# Substitutions in a minibinder against a PqqD family protein

The target is a PqqD family protein from Nocardiopsis.

Target sequence: MSGSDPQLRRHHAVYTAADRDGAVLLHSTQNRLYGLNPSAAVLWERLSGGEDPDSVVSALSGLWGVNEERLRADVRGLTDTLVRLGLAVPEGGSR

Starting binder sequence: MKAEKLKKELKKKFGKPVEIEKISEKIEFLLIMDIEDFSEEKIKEVAKFLKKFIKQVNKELNN

In silico complex, binder last:
Amino acid sequence: MSGSDPQLRRHHAVYTAADRDGAVLLHSTQNRLYGLNPSAAVLWERLSGGEDPDSVVSALSGLWGVNEERLRADVRGLTDTLVRLGLAVPEGGSR
Amino acid sequence: MKAEKLKKELKKKFGKPVEIEKISEKIEFLLIMDIEDFSEEKIKEVAKFLKKFIKQVNKELNN
Repeated sequence: MSGSDPQLRRHHAVYTAADRDGAVLLHSTQNRLYGLNPSAAVLWERLSGGEDPDSVVSALSGLWGVNEERLRADVRGLTDTLVRLGLAVPEGGSR
Repeated sequence: MKAEKLKKELKKKFGKPVEIEKISEKIEFLLIMDIEDFSEEKIKEVAKFLKKFIKQVNKELNN
């Protein structure tokens, strides 16, 4: 079964400190701090670690008791935002 | 309301505004703060304060 969408990876200049209350990301070359609330922090850790977005949606919709379609939209929005802000990069970007 | 007061406190204390970018209407968001010219020690101080801010905003948006 072939994959469809590229997975993400943390940008190499980004450092994460996460706990139950959320996460703080330091982008060391942008000189910015980013704060993520608890739900966004969980998504960040799994997605930036390279997990397949569809798998993340399936697992967390069940675990959190959240509508799967709604969570899928949230994941899409988060991944778009992470790439736009330079916090994550699509995997497989080659020349 | 409380998030707005905390944004003003962060700006007053550190001289930098905090921006909030919502990912969804209620569940996911991120805060953005420019730390250019901050020492490593000051960055750690800001990070501690930012955690308090995340908690407050989370309560207001996701209750």

Every structure and every effect on binding described here is computed rather than measured.

## Round 1: E28L and I35V

Binder loop residue E28 lies against target S39, A40 and L43, close to the like charge of D74. Binder I35, in another loop, touches target N31, R32 and L33 and makes a backbone hydrogen bond with N31.

The pair is expected to help, and the variant becomes the working design. L28 keeps the old contacts and adds target L78, while V35 does what I35 did. Replacing a repelled carboxylate with a nonpolar side chain is the likeliest benefit, though neither substitution is tested alone.

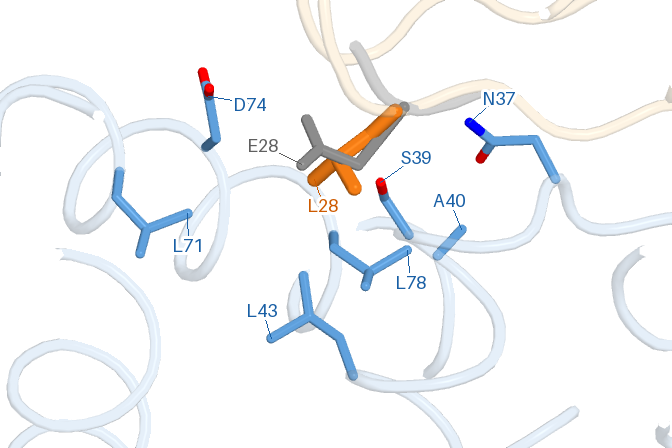
E28L, with the old side chain in gray, the new one in orange, and target residues including S39, A40, L43, D74 and L78 in blue. Here and below, any dashes link polar atoms that lie close in one sampled model; the description keeps to bonds found in a majority of the models.

## Round 2: I54M and K55N

In the binder's second helix, I54 rests on target G35, L36 and N37, and K55 forms a salt bridge with target D21.

Predicted binding stays about level, so the working design stands. M54 extends to target G22, while N55 only grazes D21. Either the salt bridge is worth little or the methionine offsets its loss.

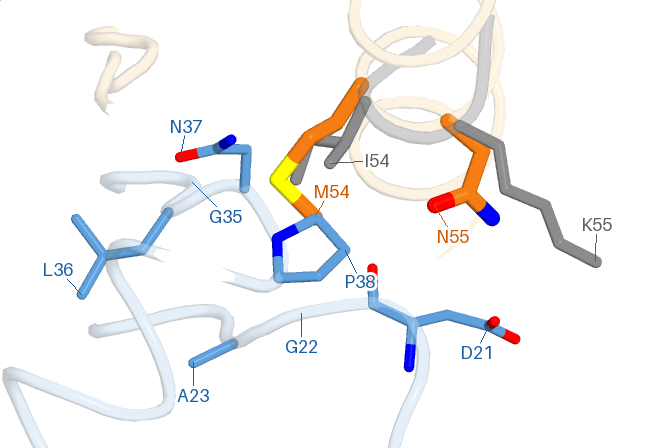
I54M and K55N beside target D21, G22, G35, L36 and N37.

## Round 3: I27H

Binder loop residue I27 touches target V66 and hydrogen-bonds through its backbone to target N37.

Histidine here is expected to help and is carried forward. H27 keeps the bond to N37 but leaves V66, and binder L28 and N58 lose their contacts with target L78 and P38, respectively. These changes do not explain the gain.

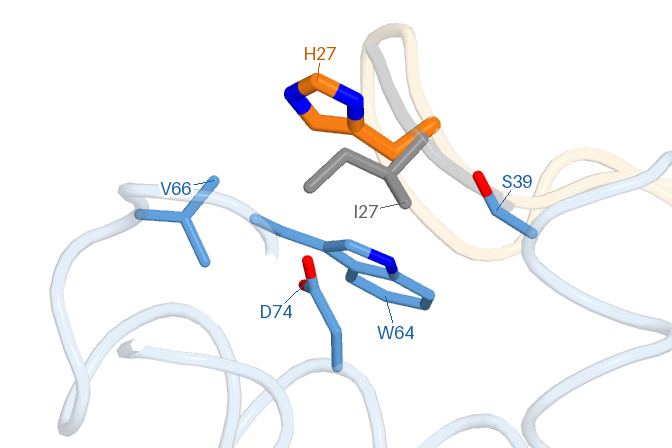
I27H with target S39, W64, V66 and D74.

## Round 4: L31F and E36I

L31, in the binder's second strand, pairs its backbone with target G35. Binder loop residue E36 just brushes target N31.

The combination is expected neither to help nor to hurt, and is dropped. F31 keeps the pairing and leans on G35, and I36 settles against N31. Meanwhile binder I32, I43 and I54 each lose a nonpolar contact, which may cancel the added packing.

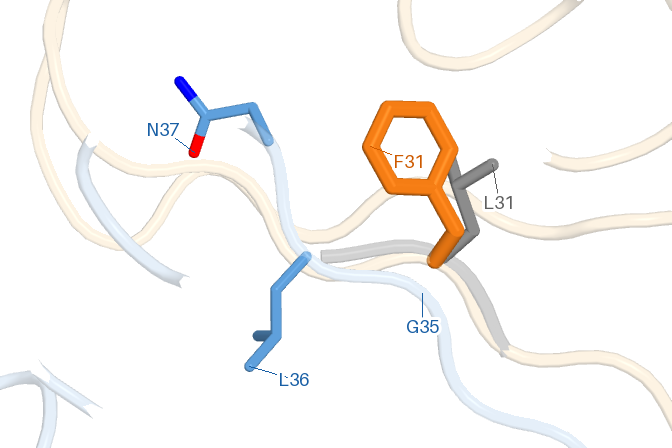
L31F beside target G35, L36 and N37.

## Round 5: L28N and K55Y

Binder L28 sits against target S39, A40, L43 and D74, and binder K55 pairs with the charge of target D21.

These substitutions are expected to hurt badly, and neither is kept. N28 hydrogen-bonds to target S39 and the backbone of A40 but no longer reaches L43 or D74. Y55 finds no lasting partner. Since round 2 tolerates losing the salt bridge, suspicion falls on position 28, where polar bonds may not replace nonpolar packing. The tyrosine could also contribute.

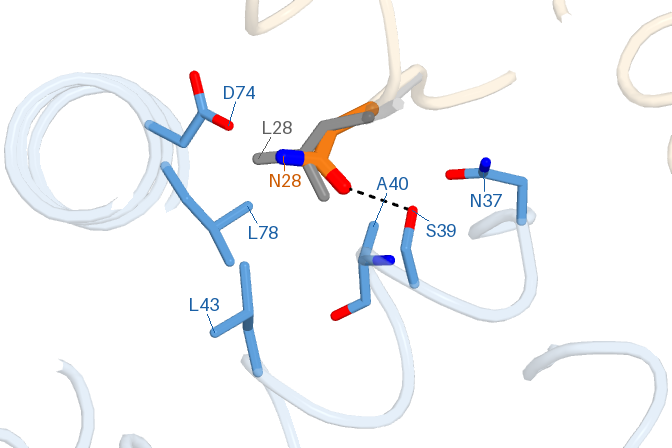
L28N among target S39, A40, L43 and D74.

## Round 6: H27S and M33Q

Both binder residues engage through their backbones: H27 bonds to target N37, and M33, in the second strand, pairs with target L33.

The working design stays, because this variant is expected to hurt binding severely. Both bonds disappear, and S27 and Q33 only skim the target. Binder K26 now bonds to target N37, and binder L28 leaves target S39 and A40. The loop and strand appear to have slipped, though either substitution could be the cause.

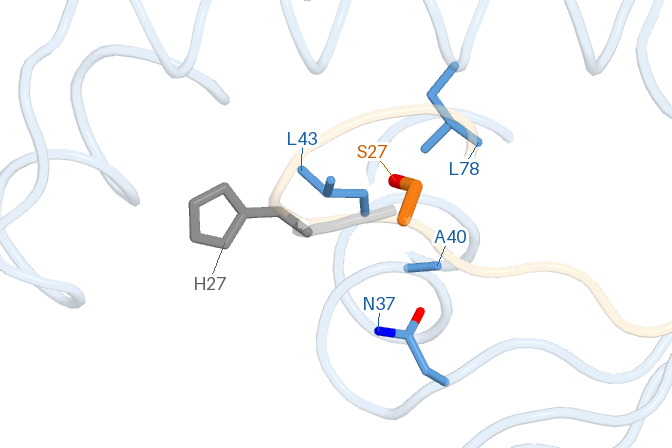
H27S near target N37, A40, L43 and L78, with the old binder overlaid on the new pose.

## Round 7: K5E and N58E

K5, in the binder's first helix, has no stable contact with the target. N58, in its second helix, hydrogen-bonds to target N37.

Together the glutamates are expected to help, and both enter the working design. E58 keeps the hydrogen bond and also lies against target N37 and P38, while E5 stays out of the interface. The longer side chain at 58 may cover this spot better, but an indirect effect of E5, such as on overall charge, cannot be excluded.

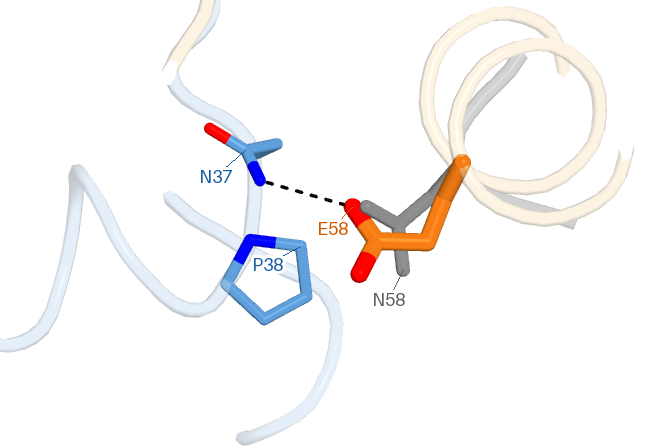
N58E beside target N37 and P38.

## Round 8: I54Y

In the working design, binder I54 contacts target G35 and N37.

Tyrosine is expected to hurt greatly and is discarded. Y54 actually touches more of the target, adding G22, L36 and P38 and hydrogen-bonding to the backbones of A23 and L36. However, binder F29 loses its backbone pairing with target N37, and binder K51 comes off target V24. The ring probably takes up too much room beside the paired strands, at a cost its own contacts cannot repay.

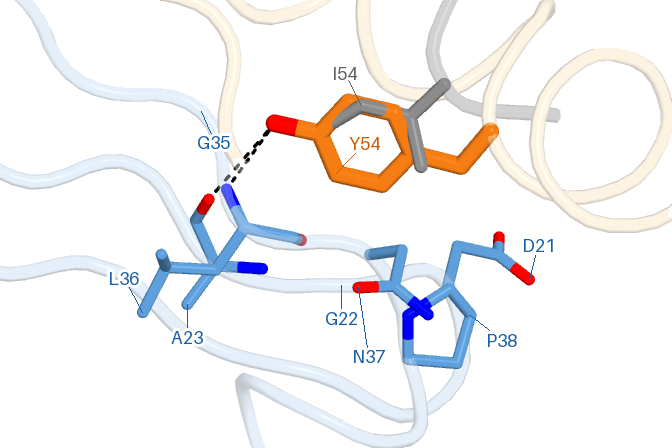
I54Y among target G22, A23, G35, L36, N37 and P38.

## Round 9: E58I

Binder E58 hydrogen-bonds to target N37 and rests against N37 and P38.

No real change in binding is expected, and E58 remains. I58 retains only the contact with P38. That it matches glutamate suggests that covering the proline may matter more than a charge or hydrogen bond here.

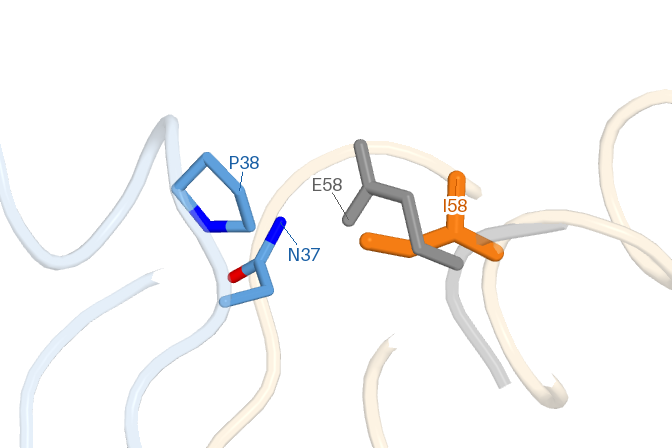
E58I next to target N37 and P38.

## Round 10: I32M and I54F

Binder strand residue I32 lies on target Y34 and L85, and binder I54 on target G35 and N37.

This pair is expected to hurt by a wide margin and is set aside. M32 keeps the same partners. F54 adds target L36 and P38, but binder L50 and K51 lose their hold on target L33 and V24, respectively. The resemblance to round 8 suggests that a ring at 54 displaces the helix, although M32 may share the blame.

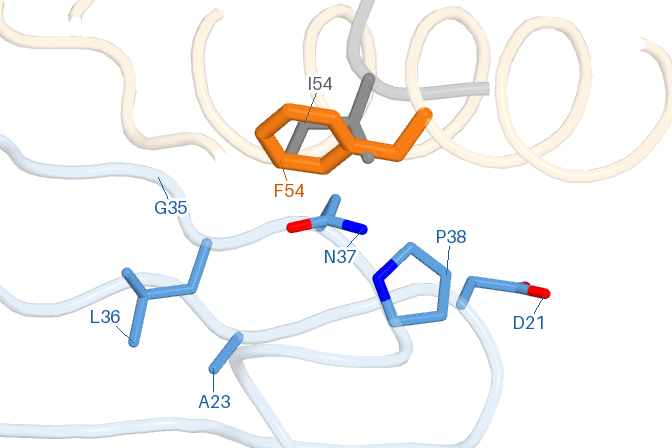
I54F with target G35, L36, N37 and P38.

## Round 11: I43F and K51P

In the binder's second helix, I43 touches target L33. K51, farther along, forms a salt bridge with target D19 and lies across A23 and V24.

The change is expected to hurt heavily and is not adopted. F43 turns to target A17 and L26, and P51 keeps only V24. A salt bridge appears between binder D34 and target R32, but binder F29 loses its backbone pairing with target N37. Proline lacks the amide hydrogen a helix needs, so distortion is plausible, though the bulkier F43 may matter too.

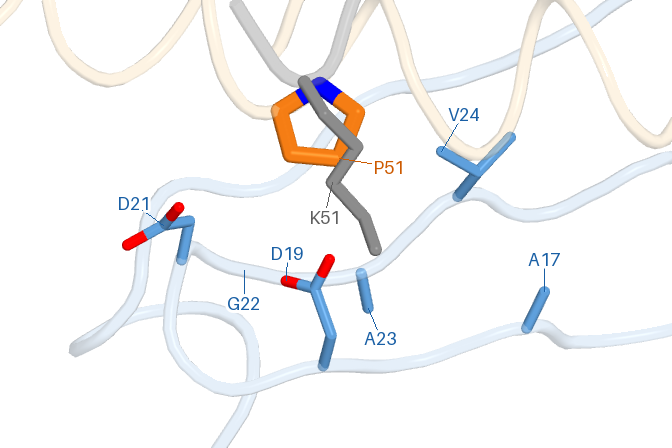
K51P near target D19, A23 and V24.

## Round 12: F29Y and E36Y

Binder F29 holds target N37 through backbone hydrogen bonds and packing, while binder E36 scarcely reaches target N31.

The expected effect is neutral, and neither substitution is retained. Y29 preserves the interactions with N37, probably because the added hydroxyl leaves the backbone alone. Y36 gains contact with N31 as binder V35 loses target L33, apparently an even trade.

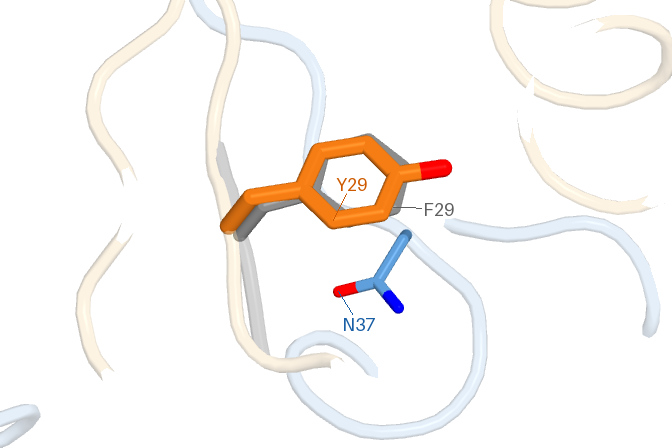
F29Y beside target N37.

## Round 13: E21V

E21, in the binder's first strand, forms a salt bridge with target R84.

Valine is expected to make little difference, so E21 stays. V21 has no persistent target contact, and a hydrogen bond appears between binder H27 and target R70. The salt bridge seems dispensable, perhaps because water competes for such charges or because the new bond compensates.

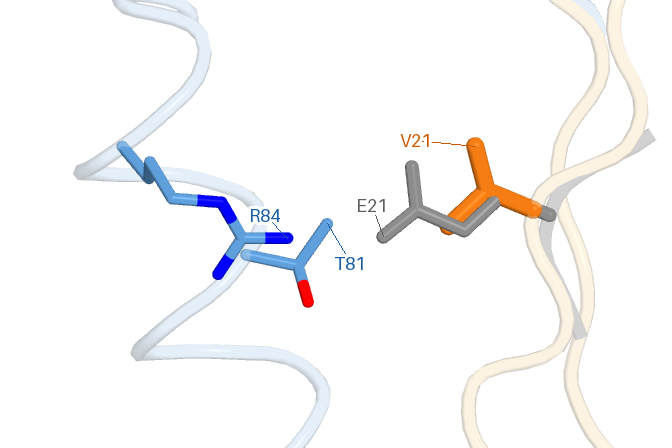
E21V with target T81 and R84.

## Round 14: K51Y

Binder K51 offers its charge to target D19 and packs against target A23 and V24.

Predicted binding is essentially unchanged, and the lysine is kept. Y51 gives up the salt bridge but hydrogen-bonds to the backbone of target A17 and spreads over D19, D21, G22, A23 and V24. Broader packing can apparently stand in for the charge pair.

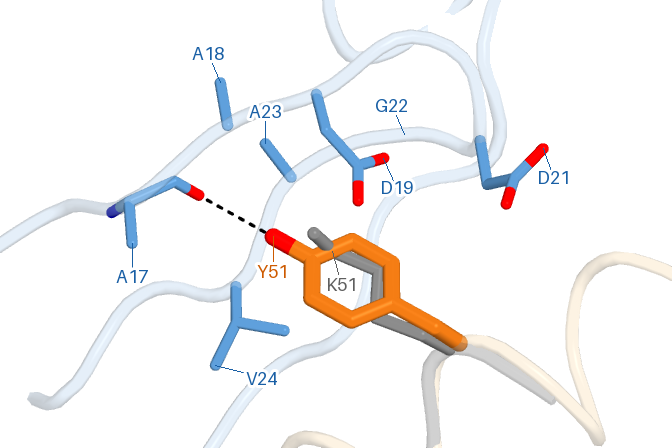
K51Y among target A17, D19, D21, G22, A23 and V24.

## Round 15: L30F and M33L

On the binder's second strand, L30 sits against target L36 and L85, and M33 pairs its backbone with target L33.

The two are expected to hurt and are left behind. The new leucine keeps the backbone pairing. F30 additionally reaches target L78, L82 and L87, but binder I32 loses target L85. The ring may crowd this leucine-rich patch, though its effect cannot be separated from that of M33L.

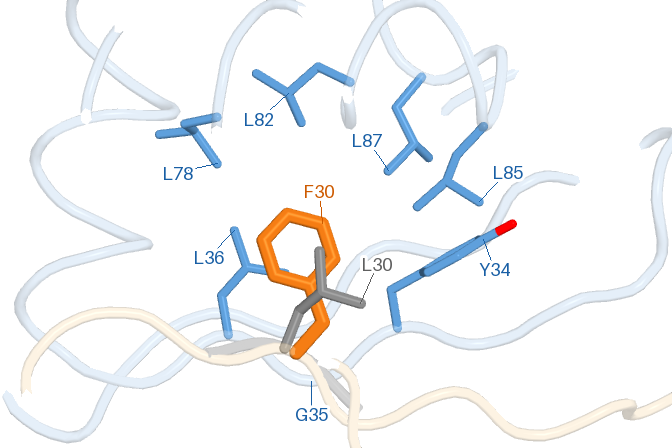
L30F among target L36, L78, L82, L85 and L87.

## Round 16: L30R and V35L

Binder L30 has nonpolar partners in target L36 and L85. Binder V35 bonds to the backbone of target N31 and touches N31, R32 and L33.

Expected to hurt sharply, this variant is rejected. The binder can no longer be placed reliably on the target, so no new contacts can be read. A charge forced among leucines is a likelier cause than the conservative V35L, but this remains an inference.

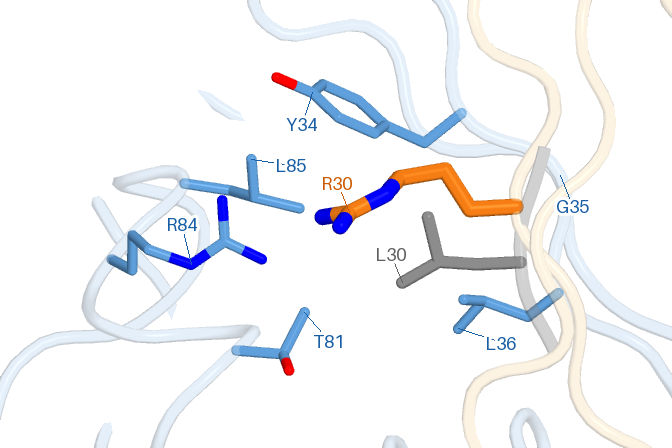
L30R near target Y34, L36, T81 and L85, with the variant overlaid on the earlier design's pose.

## Round 17: E40K and V46A

In the binder's second helix, E40 makes no consistent target contact, and V46 touches target L33.

Neither help nor harm is expected, and the working design is unchanged. K40 remains uninvolved, A46 hardly reaches target L33, and binder I43 also loses that contact. This part of the helix seems to tolerate looser packing.

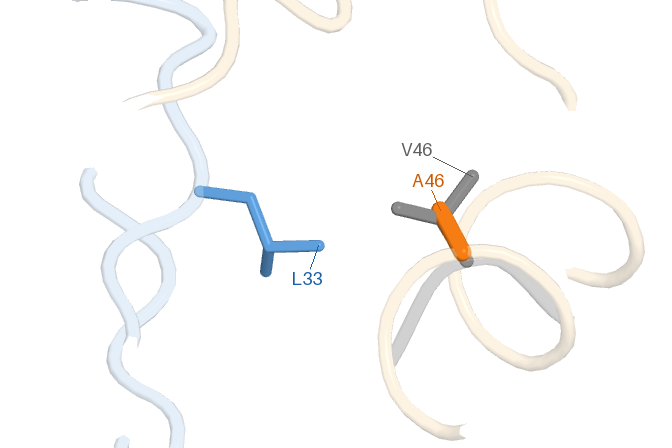
V46A beside target L33.

## The final design: K5E, I27H, E28L, I35V and N58E

The best design overall is the working design from round 7. Its substitutions together are expected to help greatly relative to the start, and its interface is predicted with confidence.

Final binder sequence: MKAEELKKELKKKFGKPVEIEKISEKHLFLLIMDVEDFSEEKIKEVAKFLKKFIKQVEKELNN

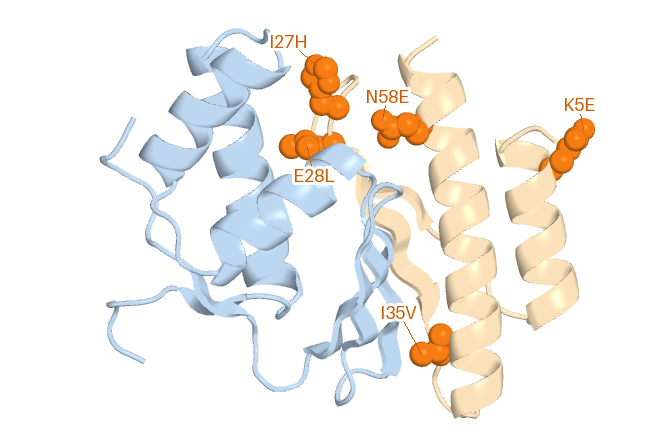
The final complex, with the target in pale blue, the binder in pale orange, and side chains that differ from the start as orange spheres.

## What this target wants from a binder

The predictions favor an intact strand pairing, in which the backbones of binder residues 29, 31, 33 and 35 bond to target N37, G35, L33 and N31. Several of the largest setbacks break part of it, even while adding contacts elsewhere.

Around that strand, they favor medium-sized nonpolar side chains on the binder: leucine at 28 against target A40 and L43, leucine at 30 against target L36 and L85, and isoleucine at 32 against target Y34 and L85. Binder position 54 suits isoleucine, with flexible methionine apparently tolerated. Histidine is favored at 27 for unclear reasons, and at 58 either glutamate or isoleucine can cover target P38. The salt bridges from binder 21, 51 and 55 each appear replaceable.

The predictions argue against aromatic bulk at binder position 54, most directly tyrosine. On the weaker evidence of paired substitutions, they also disfavor an acidic or small polar residue at 28, arginine or phenylalanine at 30, proline at 51, and serine at 27 combined with glutamine at 33.